# Tuning a minibinder against a Bacteroidota phospholipase/carboxylesterase

The target is a phospholipase/carboxylesterase from Bacteroidota.

Target sequence: MPERIPAYLYSYMEMILNYKIREANIPHPGLIILLHGVGSNEDDLFRLAGKFPENFIVVSARAPYTMASGRYAWFQVDFSSGKPVINPEQAEQSRLTLTTFVGQLIENYDIDTANIYMGGFSQGGIMSYSTGLTFPQVFKGIFILSSRLLPEVKPLINITPALKQLRIFIAHGTQDNVLPLAYAHEASAYIKALVTDVTYHEYQMGHTTGEQELADLLQWLQNNA

Starting binder: SRERLERKNELLFILAAGLAESTIRFLGSKPPEVALEELLIALRLFFKPGDPDGEEVIKRMLEFIREVLREKSSYSEEEIEEIIRRIDEFFSQ

Predicted complex (target, then binder):
């Protein structure tokens, strides 16, 4: 019996994003999608690919907007006023590009669609919130590292059983001077009113990732495998 | 398995519906011919024209698009139904 049955998806197009991939060791693997921060690239979080469980494909996506050679963004940020000013049209376009990219991954790789995760650091965490909270049926869970929830996304979030069941991991440095800890508190409070399975951690670090954070993330991924 | 295919198709429908809704939200004051063209581009990422296995899902998508156009566009009912009819024709080939 063929393992693939005809699907509705029809794609003439190349993958809409550049990415790196670590294959899995089973035939119907889960999927983990990693999203880097502003001014970085698909190699950044991909350095961690070997740490994730081998029954998952690990994909690290390159953001669509070029800041400089090897430096990309999900949306550009203008610092000329002394405060960060985001480009909300680019953020929305990136949410839709990620939506398309996930569909392409599901079509092109034989994924266990009950085990799709998306997560990221900083701006990549913003995009993980924006995509996951607006498409909760697609993801088993999302993980958010040193990030914030954009208020523009809130009107797009529908209260559904799928949203309530979405697993969310939130981690933040208490000394983060780029995205202050208050953003993690605000997002956590908002999300805990909507979602049952929220795991929240703080670490004594700045705007960065850490070893204990990664250990906690990996444990969280395995606890519901 | 049939269950695995059905779940895959449901997820792809959800993603396509989101793309269609965003397409409509960005239409602004563009004429209905532009809306049709952009919706066809978005939907072709997810649906193959003339696929008999997709007939029911396309009908479901068209009902969704009708409701979004009513809610989020300035088009008349006549313009909306013409857009729906032409999308239906395209995928029925």
């Amino acid at each position: 019996m063929p393992e693939r049955i005809p699907a509705y998806l029809y794609s003439y197009m190349e993958m809409i994003l550049n990415y790196k991939i670590r294959e899995a060791n089973i035939p119907h693997p889960g999927l983990i999608i990693l999203l880097h921060g502003v001014g970085s690239n698909e190699d950044d979080l991909f350095r961690l690919a070997g740490k994730f469980p081998e029954n998952f494909i690990v994909v690290s996506a390159r953001a669509p907007y070029t800041m400089a050679s090897g430096r990309y963004a999900w949306f550009q940020v203008d610092f000329s006023s002394g405060k960060p000013v985001i480009n909300p049209e680019q953020a929305e376009q990136s949410r839709l590009t990620l939506t398309t990219f996930v569909g392409q991954l599901i079509e092109n790789y034989d994924i266990d669609t009950a085990n799709i995760y998306m997560g990221g650091f900083s701006q990549g965490g913003i995009m993980s919130y924006s995509t996951g909270l607006t498409f909760p049926q697609v993801f088993k869970g999302i993980f958010i590292l040193s990030s914030r929830l954009l208020p523009e996304v809130k009107p797009l979030i529908n209260i559904t059983p799928a949203l309530k069941q979405l697993r969310i991991f939130i981690a933040h440095g208490t000394q983060d001077n780029v995205l202050p800890l208050a953003y993690a508190h605000e997002a956590s409070a908002y999300i805990k009113a909507l979602v049952t399975d929220v795991t929240y951690h703080e670490y004594q670090m700045g705007h960065t990732t850490g070893e204990q954070e990664l250990a906690d993330l990996l444990q969280w991924l395995q606890n519901n495998a | 398995s049939r269950e695995r295919l059905e779940r895959k198709n449901e997820l792809l429908f959800i993603l396509a519906a989101g793309l269609a809704e965003s397409t409509i939200r960005f239409l602004g004051s563009k004429p209905p011919e532009v809306a049709l063209e952009e919706l066809l581009i978005a939907l072709r990422l997810f649906f193959k024209p003339g696929d008999p296995d997709g007939e029911e899902v396309i009908k479901r998508m068209l009902e969704f698009i009708r409701e979004v156009l009513r809610e989020k566009s300035s088009y008349s009912e006549e313009e909306i139904e013409e857009i729906i009819r032409r999308i239906d024709e395209f995928f029925s080939q």

Every structure and binding outcome here is predicted from a model of the interface rather than measured.

## Near the start of helix 1

The first mutant, L5G, leaves the modelled interaction about the same. Neither the binder's Leu5 nor the glycine replacing it makes steady contact with the target, which probably explains why losing the side chain matters so little. The starting binder remains the parent, the best design so far and the basis for the next swap.

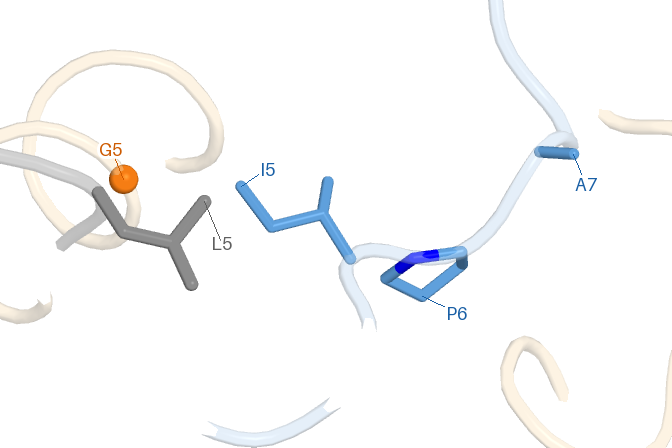
L5G, with the old side chain in gray, the new residue in orange and target residues Ile5, Pro6 and Ala7 in blue. Dashes in these pictures mark polar contacts in a single prediction; the text counts only contacts that most of the models share.

With K8Y, the modelled interaction gets much weaker. The binder's Lys8 lies against the target's Ile106 and Glu107, a sensible place for a flexible carbon chain with a positive tip. The tyrosine mutant cannot be placed reliably on the target, so its contacts are unknown.

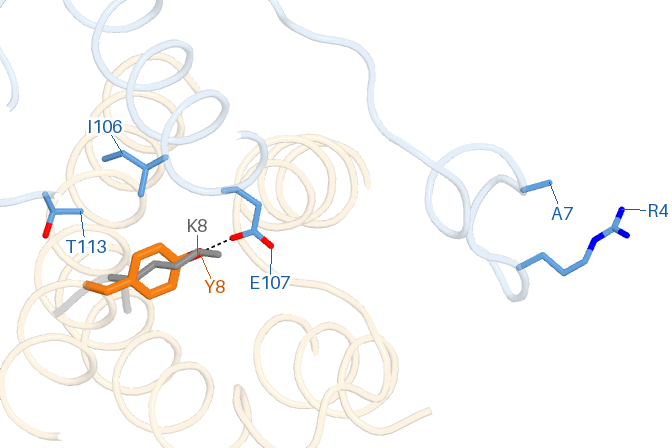
K8Y beside target residues Ile106, Glu107 and Thr113.

Histidine at the same spot, K8H, also weakens the predicted interaction sharply and leaves the binding position uncertain. Both rings lack lysine's flexibility and dependable positive charge, and either loss could be responsible. Lys8 stays.

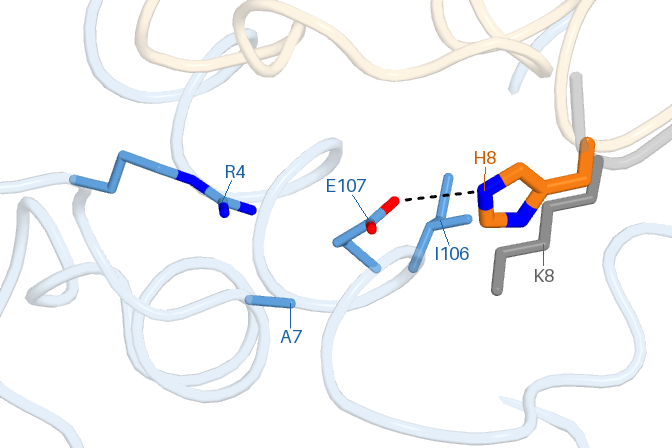
K8H with target residues Arg4, Ala7, Ile106 and Glu107.

## The loop, helix 4 and helix 2

G54Q strengthens the modelled interaction and becomes the parent. In the binder's loop, Gly54 has no steady partner, whereas glutamine is long enough to hydrogen-bond with the target's Glu107.

The whole binder also shifts. Its Glu33 now meets target Pro2, and its Leu40 meets target Ile5 and Leu9. Meanwhile, binder Arg7 loses a hydrogen bond to target Thr113, and binder Ser22 lets go of target Glu92 and Leu96. The gain may reflect this new seating as well as the new bond.

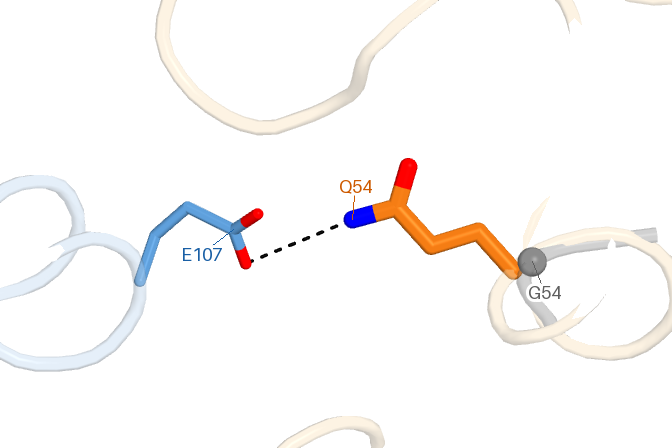
G54Q near target Glu107, with the old binder overlaid on the new pose.

On helix 4, F90H makes the computed interaction weaker. The parent's Phe90 nestles against the target's Ile5, Leu9 and Tyr10, while histidine only grazes target Tyr8. The binder moves again, regaining its contact with target Leu96 but losing those just made by its Glu33 and Leu40. A smaller, more polar ring seems a poor match for this greasy patch, and Phe90 is retained.

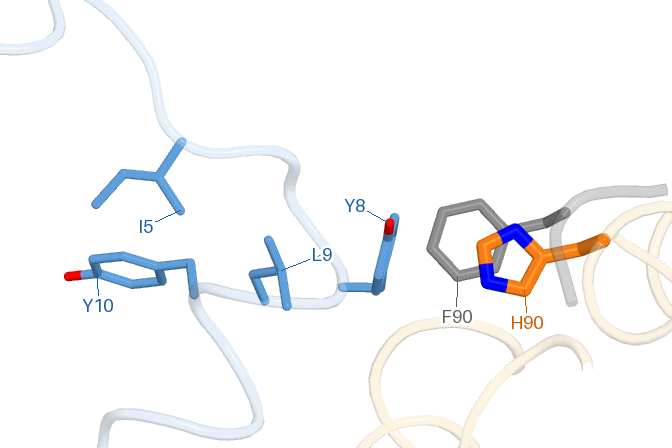
F90H among target residues Ile5, Tyr8, Leu9 and Tyr10.

The helix 2 swap L45R gives a stronger modelled interaction and is carried forward. Leucine touches the target's Met13 and Thr100; arginine keeps Thr100 and trades Met13 for Ile16. Its longer reach or positive charge may help, although no salt bridge appears.

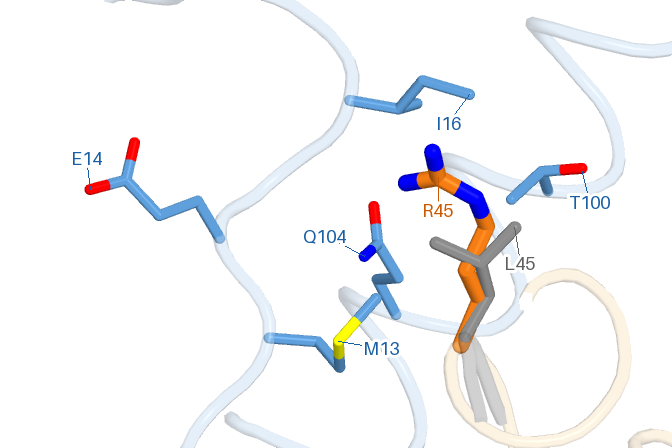
L45R with target residues Met13, Glu14, Ile16, Thr100 and Gln104.

## Hydrophobic side chains on helices 1 and 4

L15H greatly weakens the predicted interaction. On helix 1, the binder's Leu15 sits among the target's Thr99, Val102, Phe135 and Val138, a largely nonpolar cluster. The mutant has no trustworthy bound arrangement to inspect, but burying a polar ring there would plausibly be costly. The parent keeps its leucine.

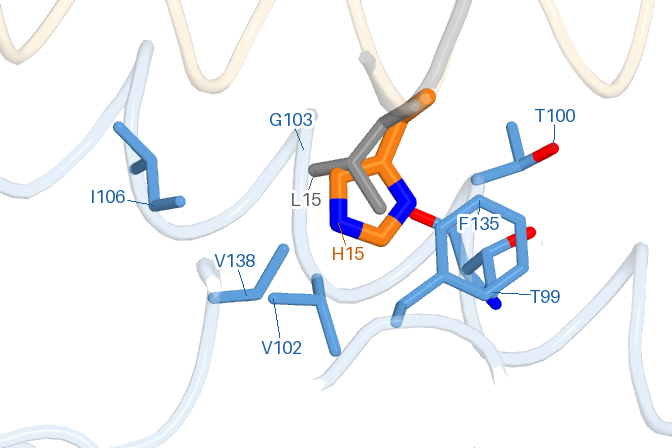
L15H overlaid on the parent's pose, near target residues Thr99, Val102, Phe135 and Val138.

After F90M, the modelled interaction is essentially unchanged. Methionine covers the same target residues as phenylalanine: Ile5, Leu9 and Tyr10. Set beside the histidine result, this suggests that the site needs hydrophobic bulk and can do without a ring. Phe90 stays in the parent.

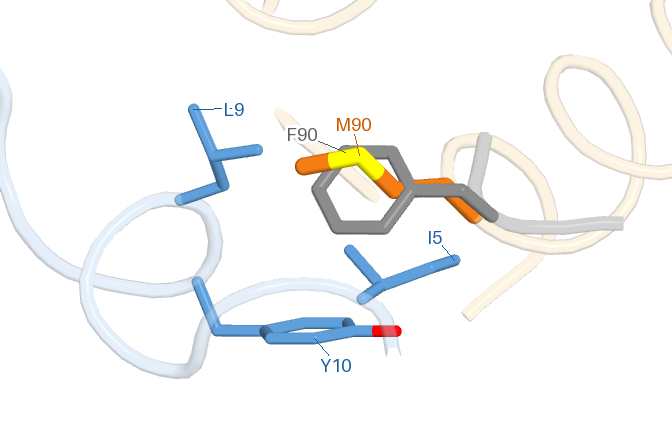
F90M beside target residues Ile5, Leu9 and Tyr10.

Back on helix 1, I14Y yields a weaker computed interaction and is set aside. Tyrosine keeps isoleucine's contacts with target Phe135 and Gln137 and adds Val138, while binder Arg45 picks up target Met13. These contacts do not explain the decline, a reminder that touching more of the target need not improve a design.

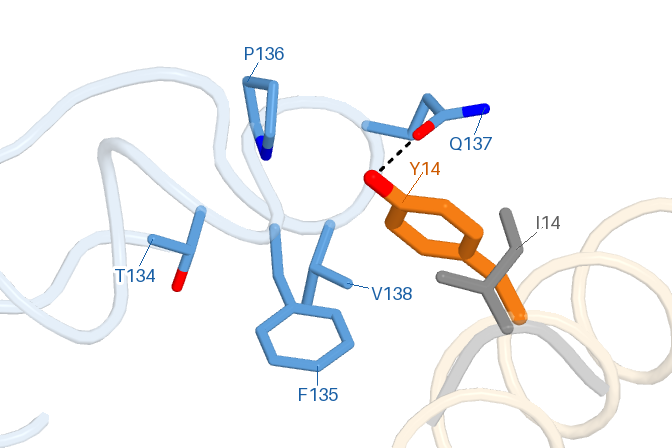
I14Y with target residues Phe135, Pro136, Gln137 and Val138.

L15V weakens the modelled interaction too. Valine still reaches the target's Thr99 but loses Val102, Phe135 and Val138, and the binder's Lys48 stops resting against target Glu107. Being hydrophobic is apparently not enough at position 15, where leucine's extra length seems needed to fill the site. Leu15 remains.

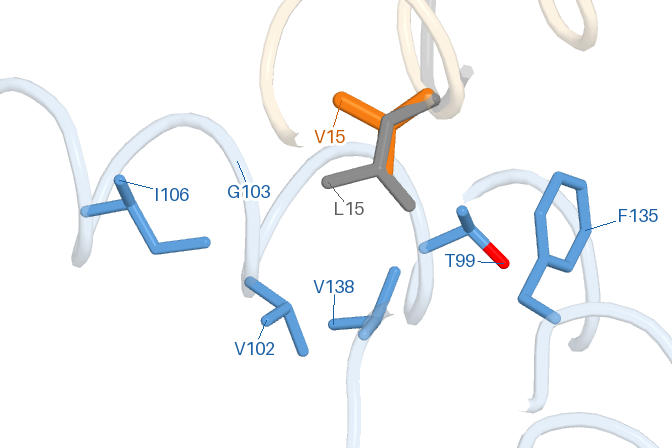
L15V among target residues Thr99, Val102, Phe135 and Val138.

## Along helix 2

With I41E, the predicted interaction gets weaker, so the parent stands. The binder's Ile41 leans on target Tyr8, whereas glutamate finds no lasting partner. Binder Glu33 also parts from target Met1 and Pro2, and binder Leu36 from Met1. A charged carboxylate is probably a poor substitute for a nonpolar surface against the tyrosine.

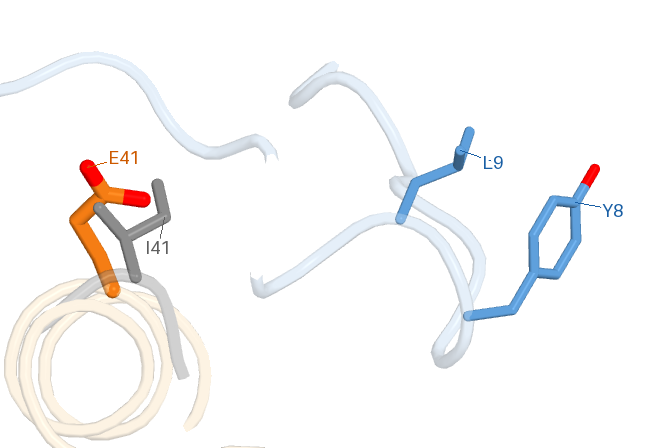
I41E near target residues Tyr8 and Leu9.

R45M makes the modelled interaction far weaker and is dropped. Methionine holds on to target Thr100 but loses Ile16. Elsewhere, binder Arg44 gains target Tyr10, while binder Glu33 and Leu36 lose target Pro2 and binder Leu40 loses target Ile5. Both uncharged residues at position 45, leucine and methionine, thus trail arginine.

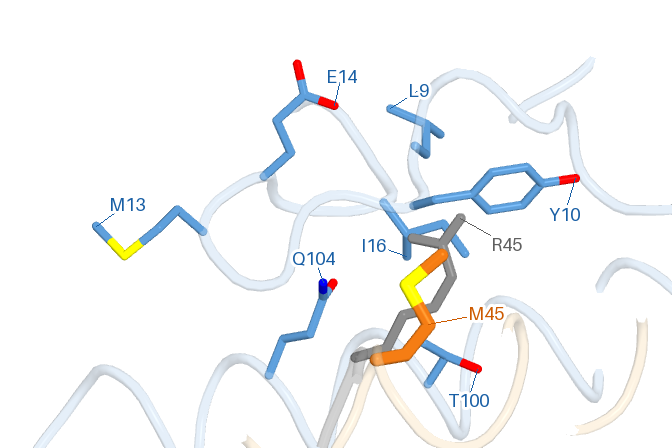
R45M with target residues Tyr10, Met13, Ile16 and Thr100.

For R45K, the computed interaction holds level. Lysine touches the target's Ile16 and Thr100 just as arginine does, supporting the idea that a long, positively charged side chain suits this position. The parent keeps Arg45.

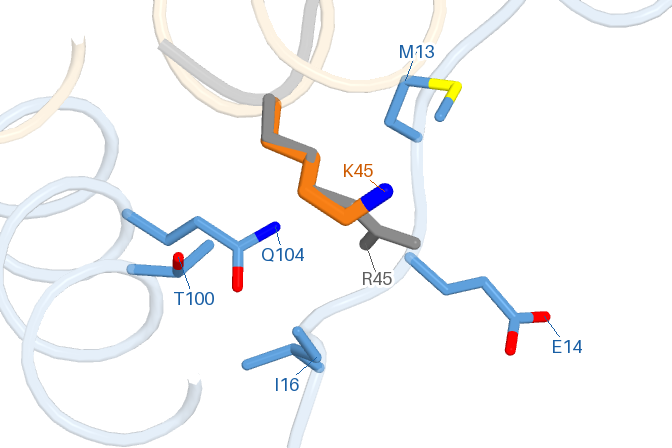
R45K beside target residues Glu14, Ile16, Thr100 and Gln104.

## Other contacts on helices 1 and 4

L19V makes the modelled interaction stronger, and this mutant becomes the parent. On helix 1, Leu19 only brushes the target's Thr100, while valine settles against target Thr99. The binder's Arg45 also gains a contact with target Gln104. The compact side chain may let the surfaces fit together better here, even though the same swap is unfavorable at position 15.

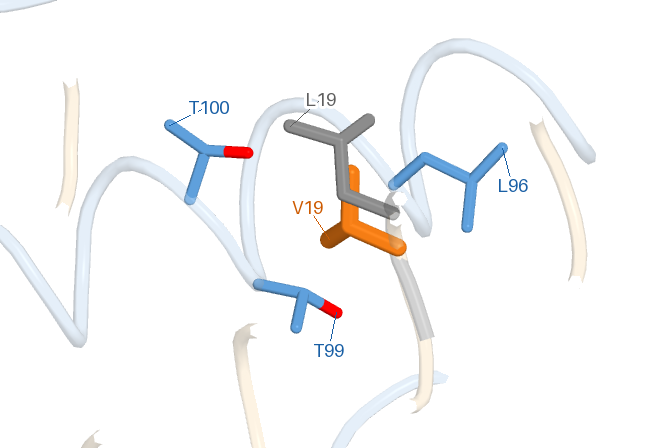
L19V with target residues Leu96, Thr99 and Thr100.

I83F, on helix 4, leaves the predicted interaction about where it was. The binder's Ile83 touches target Met1, but phenylalanine makes no steady contact. Binder Pro32 and Glu33 lose Met1 as well, and Glu33 loses target Pro2. The very tip of the target's chain therefore seems to contribute little. Ile83 is kept.

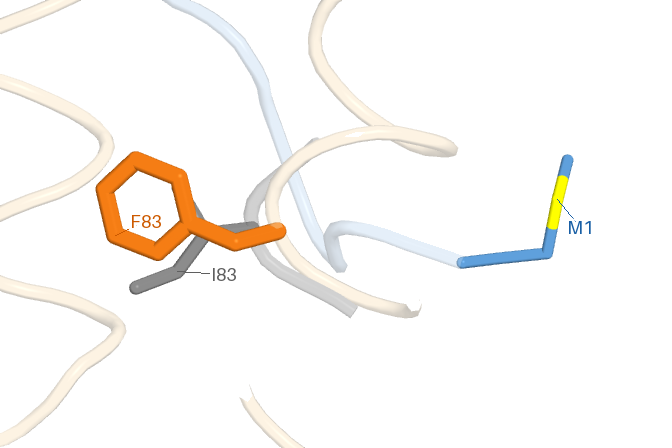
I83F near target Met1.

## What this target wants from a binder

The best design combines G54Q, L45R and L19V. Its modelled interaction is much stronger than the starting binder's, and its interface is predicted with confidence.

Final binder: SRERLERKNELLFILAAGVAESTIRFLGSKPPEVALEELLIALRRFFKPGDPDQEEVIKRMLEFIREVLREKSSYSEEEIEEIIRRIDEFFSQ

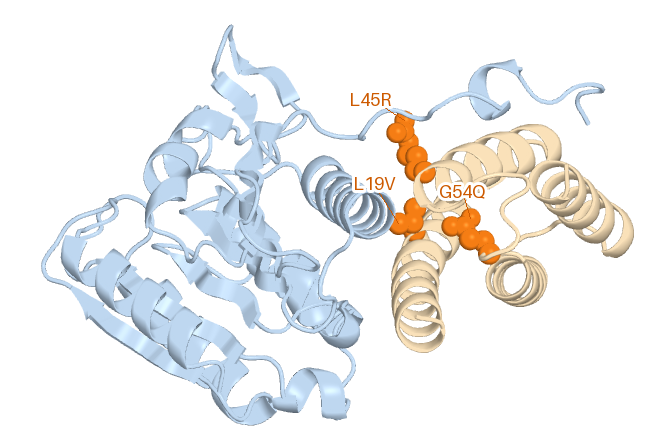
The final complex, with the target in pale blue, the binder in pale orange and the side chains from L19V, L45R and G54Q as orange spheres.

The predictions favor a binder that covers two largely hydrophobic patches. One, formed by target Thr99, Val102, Phe135 and Val138, prefers leucine at binder position 15, with isoleucine at 14 and a compact valine at 19 alongside. The other, around target Ile5, Tyr8, Leu9 and Tyr10, suits phenylalanine or methionine at binder position 90 and isoleucine at 41.

Around these patches, the models favor long polar side chains. In the final design, binder Lys8 forms a salt bridge with target Glu107, and binder Gln54 hydrogen-bonds to the same residue. Position 45 does best with arginine or lysine reaching target Ile16 and Thr100. Binder positions 5 and 83 tolerate the swaps tried.

The predictions argue against tyrosine or histidine at 8, tyrosine at 14, a shorter side chain at 15 and leucine or methionine at 45. They also disfavor polar replacements on the hydrophobic patches, such as histidine at 15 or 90 and glutamate at 41.